The target is a DUF3846 domain-containing protein.

Target sequence: MKVLLIKPMEHPQVVDIEDSLDEFYRILECDCITAAYPWADRVALVTDDNGGFTEKSFSRYIPELEQPIKGNFFLCGLGEENFTELPENLIRKYTERFWGPEAFVSMFGQMSIIRMDDGTKPE

Starting binder sequence: MNEKQLVEFFIEIFNEKAEVMKKILLKGEVEYERVKFYEKLIELAEMGGNKKLKKEIEALLKEAEKEFVKAVKEDNN

Backbone model:
Amino acid sequence: MKVLLIKPMEHPQVVDIEDSLDEFYRILECDCITAAYPWADRVALVTDDNGGFTEKSFSRYIPELEQPIKGNFFLCGLGEENFTELPENLIRKYTERFWGPEAFVSMFGQMSIIRMDDGTKPE
Amino acid sequence: MNEKQLVEFFIEIFNEKAEVMKKILLKGEVEYERVKFYEKLIELAEMGGNKKLKKEIEALLKEAEKEFVKAVKEDNN
Repeated sequence: MKVLLIKPMEHPQVVDIEDSLDEFYRILECDCITAAYPWADRVALVTDDNGGFTEKSFSRYIPELEQPIKGNFFLCGLGEENFTELPENLIRKYTERFWGPEAFVSMFGQMSIIRMDDGTKPE
Repeated sequence: MNEKQLVEFFIEIFNEKAEVMKKILLKGEVEYERVKFYEKLIELAEMGGNKKLKKEIEALLKEAEKEFVKAVKEDNN
């Protein structure tokens, strides 16, 4: 199934993964996953369930969740009782939304977040 | 902004905050934060695959480590 993979300091990437826990653990670099549903679109945000207890770098801030995501996350579609392939229109939408990587730097206990713009755009 | 410009901008922000914090913190505490800040910037450069930028920041870190040791000695006097 095609999903949108987002890593720290990288542009979003479309990847084709198998619908299995082992594949999710591999791509998220974890041994326990969690899902969030930040938007009205039928999309799951899947990431490391232990993200808050890791030394992983932040990848993106999610305003709808009022928190950043530590490490990799992917976006997939939602079926009635399962994850599905992310539809092409949502791939385009969220690739554009998350195009610019975000740099997270703490200075004197204050987090600074800056979105990078390298002049490129999604295809 | 590209990765090098981003690093230069973070350094500018850090220096502005450090000037304010020097009024509140010991010199060693400010320089400790500078060391940790450069360590983080090295991580960012490494994730971006920019080996040249990483080496430039590593040079800044080495100088910051020397200033940290000096500042701690001054704080103890």

None of these binders has been made or assayed, so every structure and every effect on binding is a prediction.

## Candidate 1: E33L

The starting binder is the first reference. E33L replaces a glutamate in its second helix that lies against target Phe108 and hydrogen-bonds to that residue's backbone. Computed binding goes down sharply, and Glu33 stays. The variant cannot be placed reliably on the target, so its contacts are unknown, but leucine's inability to form that hydrogen bond is a plausible cause.

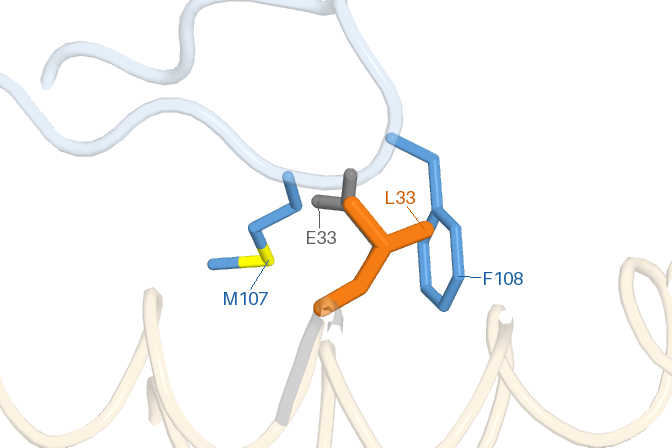
E33L overlaid on the reference pose, with the old side chain in gray, the new one in orange, and target Met107 and Phe108 in blue. The close-ups each come from a single predicted structure, whose polar contacts are dashed; the text follows the consensus of the predictions, so the two can differ.

## Candidate 2: M21W

Met21, in the binder's first helix, also touches target Phe108, and M21W gives it a large aromatic side chain. Predicted binding is essentially unchanged, so the change is not kept. Tryptophan meets the same phenylalanine and finds no other partner, which suggests that extra bulk adds little here.

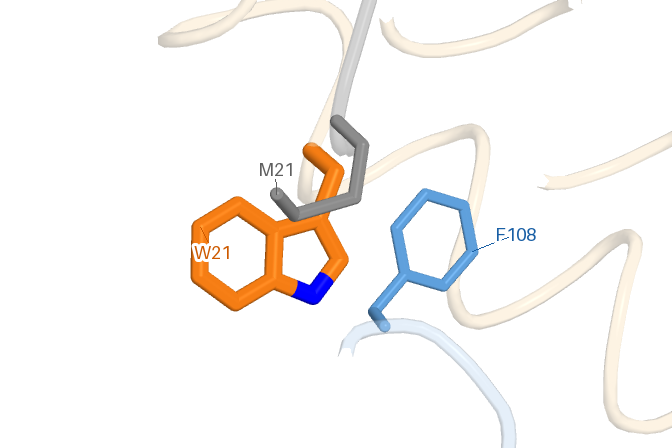
M21W beside target Phe108.

## Candidate 3: F14I

F14I removes an aromatic ring from the binder's first helix, where Phe14 rests against target Met107 and Phe108. The result is a large predicted loss, and the reference stands. No dependable bound arrangement emerges. Isoleucine is hydrophobic too, but it may lack the reach and flat face needed to cover both target residues.

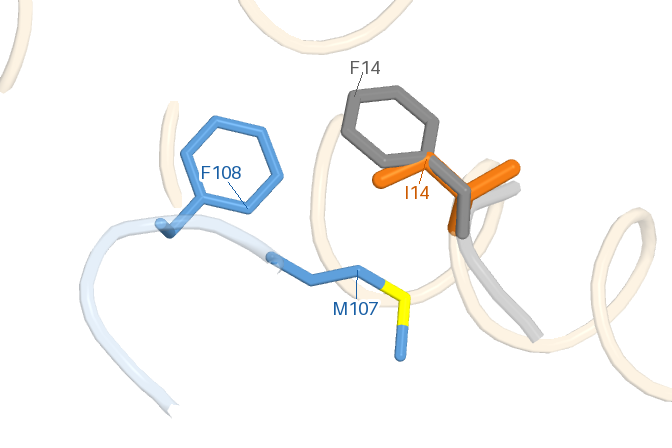
F14I with target Met107 and Phe108.

## Candidate 4: F14V

F14V puts valine in place of the same ring, next to target Met107 and Phe108. This too is expected to hurt badly, and Phe14 is retained. The binder's placement is again uncertain. Together, the two candidates suggest that a smaller, branched side chain cannot stand in for this phenylalanine.

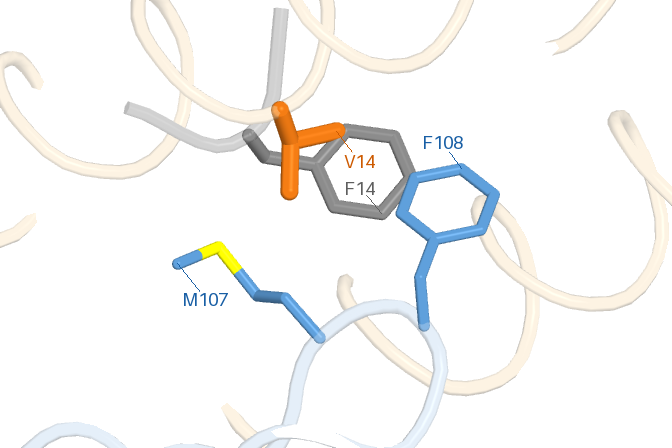
F14V with target Met107 and Phe108.

## Candidate 5: L6Y

Leu6, early in the binder's first helix, contacts target Ala103, Ile114 and Met116. With tyrosine there, L6Y outperforms the reference in silico by a wide margin and replaces it.

Tyr6 keeps those partners and adds target Met9. Elsewhere, binder Met1 meets target Ile114, and binder Lys40 and Glu43 hydrogen-bond to target Ser57. The benefit may come from how the whole binder settles as much as from the ring itself.

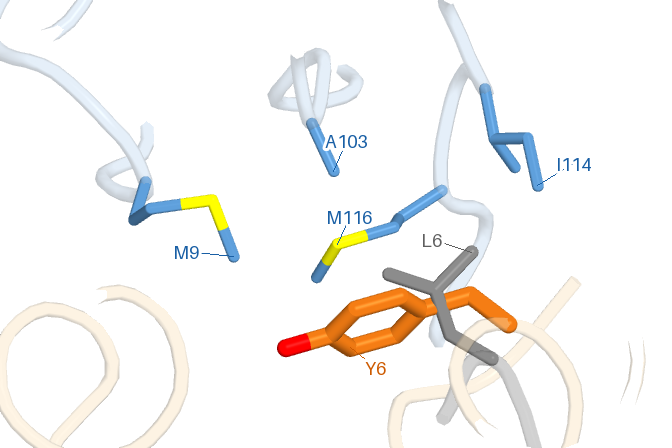
L6Y among target Met9, Ala103, Ile114 and Met116.

## Candidate 6: G48R

Gly48, in the binder's second helix, only grazes target Met9. G48R supplies a long, positively charged side chain. Predicted binding is improved, and the reference now carries both L6Y and G48R.

Arg48 lies along target Met9 and Met116, hydrogen-bonds to the Met9 backbone and forms a salt bridge with target Asp118. Binder Lys40 also reaches target Val105. Arginine probably suits this spot because its hydrocarbon stem can cover the methionines while its tip engages polar partners.

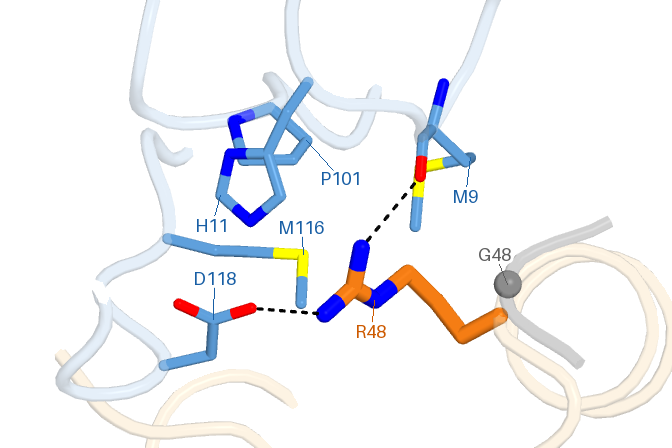
G48R with target Met9, His11, Pro101, Met116 and Asp118.

## Candidate 7: E3V

E3V removes a negative charge from the binder's first helix, where Glu3 makes only glancing contact with target Met116 and Asp118. Computed binding drops steeply, and the change is discarded.

Val3 just brushes target Met116. Binder Tyr6 trades target Ala103 for Ile114 and a hydrogen bond to the Asp117 backbone, while binder Met1 and Phe10 lose target Ile114 and Ser112, respectively. A residue with little direct contact may therefore influence how its helix sits.

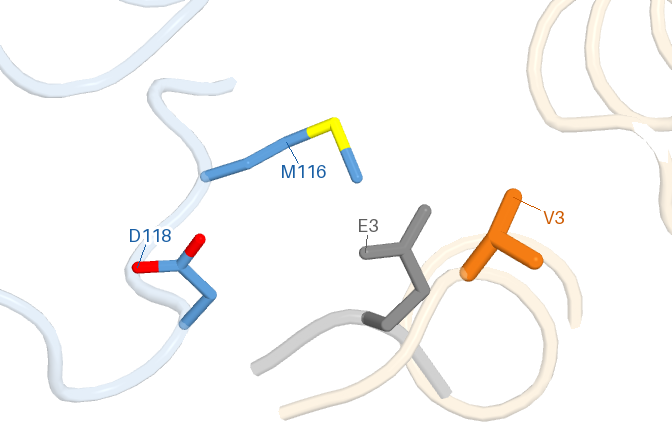
E3V near target Met116 and Asp118.

## Candidate 8: E3L

E3L tries leucine, a better helix former than valine, in place of the same glutamate near target Met116 and Asp118. Predicted binding is again greatly reduced, so Glu3 remains.

Leu3 skims target Met9 and Met116. Binder Tyr6 again shifts from target Ala103 to Ile114, and binder Met1 loses Ile114. Poor helix formation cannot explain both results. The charge or polarity of Glu3 may matter, though its contacts do not show why.

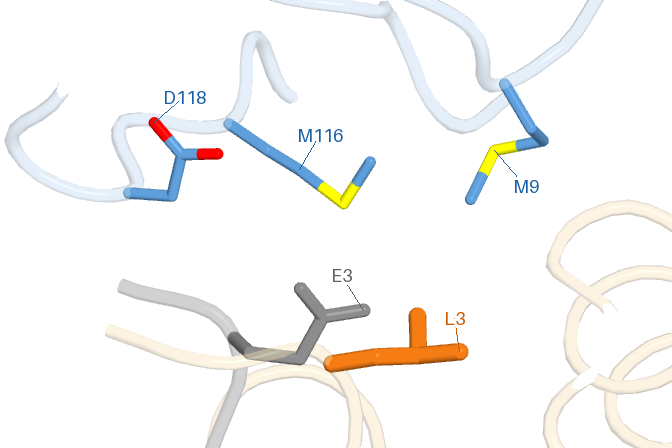
E3L near target Met9, Met116 and Asp118.

## Candidate 9: M47Q

Met47, in the binder's second helix, sits against target Pro8, Met9 and Ser57. M47Q substitutes a polar side chain of similar length. The candidate underperforms in silico and is set aside. Gln47 keeps target Met9 and hydrogen-bonds to Ser57 but loses Pro8. The new bond apparently does not repay the loss of nonpolar contact.

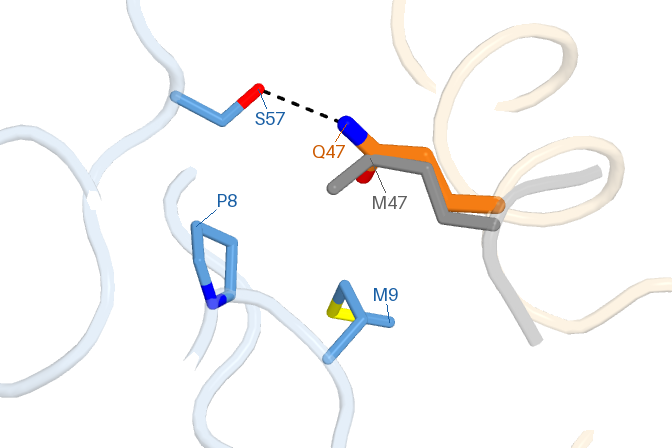
M47Q with target Pro8, Met9 and Ser57.

## Candidate 10: Y6F

Y6F strips the hydroxyl from binder Tyr6, which in the current reference touches target Ala103 and Met116. The change is expected to hurt and is not adopted.

Phe6 leaves target Ala103 and lies against Ile114, Arg115, Met116 and Asp117. Binder Met1 loses target Ile114 and its backbone hydrogen bond with Asp117, and binder Phe10 loses target Ser112. The ring gains neighbors, but perhaps at the cost of unseating the binder's N-terminus.

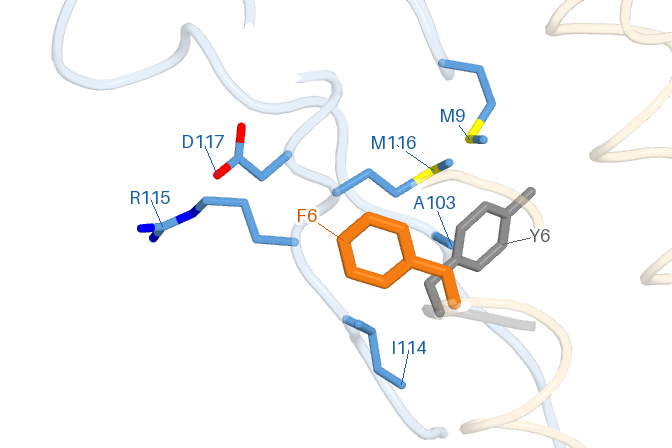
Y6F among target Met9, Ala103, Ile114, Arg115, Met116 and Asp117.

## Candidate 11: E43H

Glu43, in the binder's second helix, hydrogen-bonds to target Ser57, and E43H exchanges it for histidine. Computed binding goes down, leaving the reference as it is. His43 hardly reaches the serine and makes no such bond, probably because its rigid ring is harder to position than a flexible carboxylate.

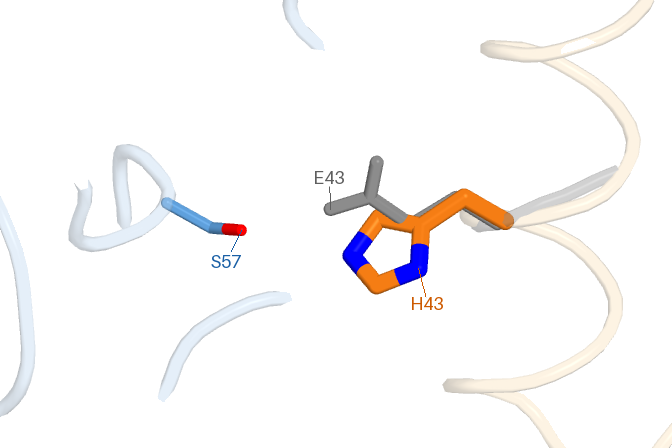
E43H beside target Ser57.

## Candidate 12: L44I

L44I swaps a leucine in the binder's second helix, which contacts target Met9, for its isomer. A large predicted loss follows, and Leu44 is kept.

Ile44 has only faint contact with target Met9, Ala103 and Val105. The binder's first helix responds as well: Met1 loses target Ile114 and Asp117, Glu3 meets target Met116, and Tyr6 leaves target Ala103 for Ile114 and the Arg115 backbone. Branching closer to the backbone seems to disturb the fit well beyond this position.

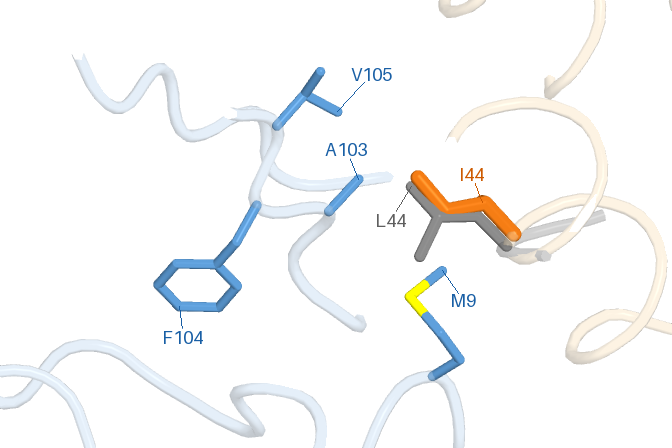
L44I with target Met9, Ala103, Phe104 and Val105.

## Candidate 13: F37V

Phe37, in the binder's second helix, spans target Val105 and Met107. F37V shrinks it to valine. Predicted binding is reduced, and the phenylalanine stays.

Val37 reaches only target Val105, presumably being too short to cover both. Binder Glu3 gains contacts with target Met116, Asp117 and Asp118, but binder Met1 loses target Ile114 and Asp117, and binder Tyr6 loses target Ala103.

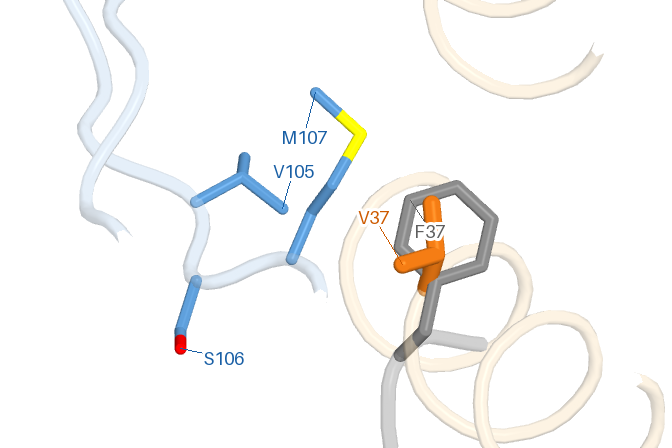
F37V with target Val105, Ser106 and Met107.

## Candidate 14: Y6V

Y6V replaces binder Tyr6, still against target Ala103 and Met116, with a small branched side chain. This brings a predicted gain, and the candidate becomes the reference, with Arg48 retained.

Val6 touches target Ile114 and Met116, and no contacts change elsewhere. A compact residue may fit here without displacing its neighbors. Size alone is not the explanation, however, since tyrosine outperforms both leucine and phenylalanine in silico. The contacts do not fully account for this order.

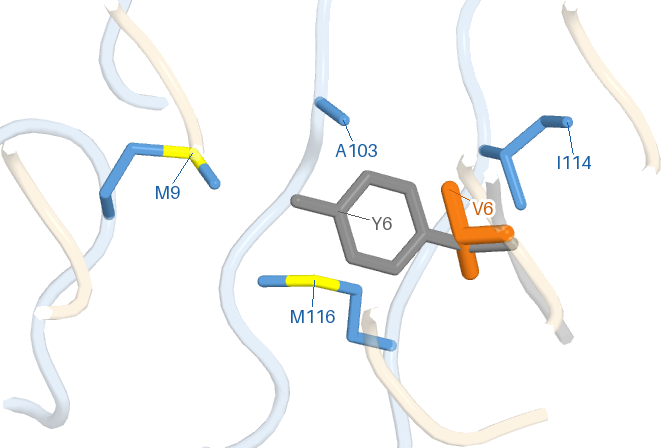
Y6V among target Met9, Ala103, Ile114 and Met116.

## Candidate 15: R48M

Binder Arg48 covers target Met9 and Met116 and makes polar bonds to the Met9 backbone and Asp118. R48M keeps a long side chain but removes the charge. Computed binding falls, so Arg48 remains.

Met48 still touches both methionines but forms neither polar bond. Binder Glu33 and Glu43 also lose their hydrogen bonds to the target, while binder Glu3 and Leu44 gain target Met116 and Ala103, respectively. This supports the idea that arginine's charged tip contributes beyond its stem.

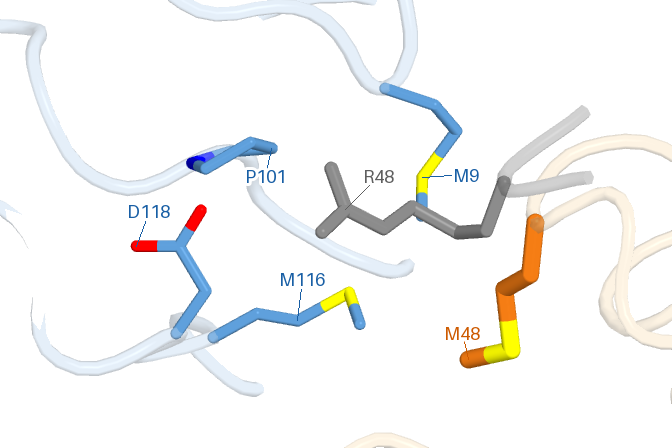
R48M with target Met9, Pro101, Met116 and Asp118.

## Candidate 16: N50D

N50D adds a negative charge at Asn50, a binder loop residue with no lasting target contact. Predicted binding stays about the same, and the change is not carried forward. Asp50 also stays clear of the target, which likely explains the neutral result, although the hydrogen bond from binder Glu43 to target Ser57 disappears.

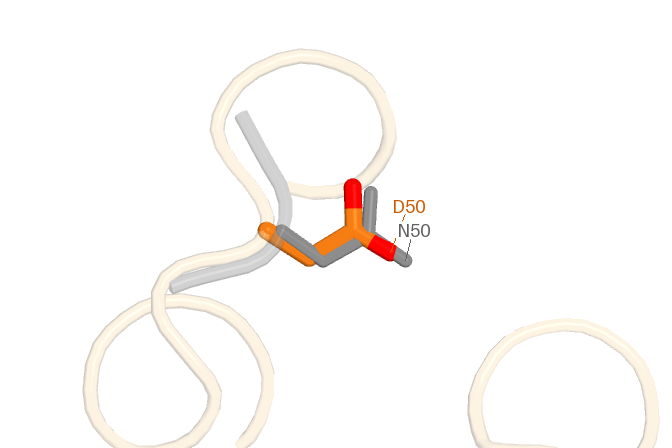
N50D, with no target residue near enough to be drawn.

## What the predictions favor

The best design overall is candidate 14, which differs from the start by L6V and G48R. Its predicted binding is greatly improved over the starting binder's, and its interface is modelled with confidence.

Final binder sequence: MNEKQVVEFFIEIFNEKAEVMKKILLKGEVEYERVKFYEKLIELAEMRGNKKLKKEIEALLKEAEKEFVKAVKEDNN

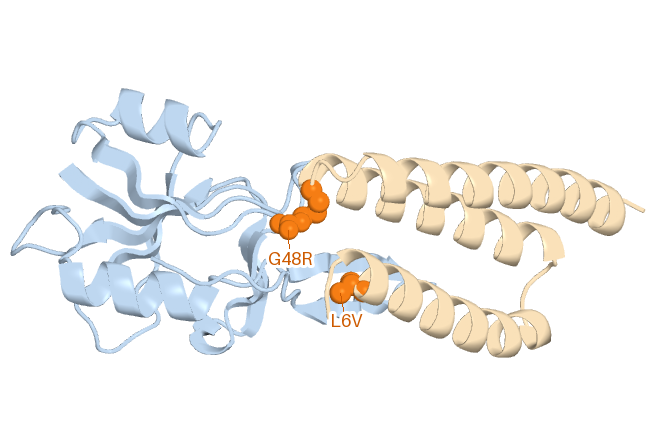
The final complex, with the target in pale blue, the binder in pale orange, and the side chains from L6V and G48R as orange spheres.

The predictions favor a binder that lays hydrophobic side chains across the target's strand residues Ala103, Val105, Met107 and Ile114 and surrounds its loop residue Phe108. Binder Phe9, Phe10, Ile13, Phe14 and Phe37 cover the strands, while Phe14, Lys17, Ala18, Met21 and Leu25 gather around target Phe108. Many of these were never varied, so their roles rest on modelled contacts alone. Among the side chains tried, the preferences are phenylalanine at binder positions 14 and 37, valine at 6 with tyrosine next, and leucine at 44 and methionine at 47 against target Met9.

Around this core, the predictions favor specific polar partners: binder Glu33 for the backbone of target Phe108, binder Glu43 near target Ser57, and binder Arg48 for target Asp118 and the Met9 backbone. They argue against making binder Glu3, Glu33 or Arg48 nonpolar, shrinking the rings at 14 and 37, putting glutamine at 47, or treating isoleucine as interchangeable with leucine at 44.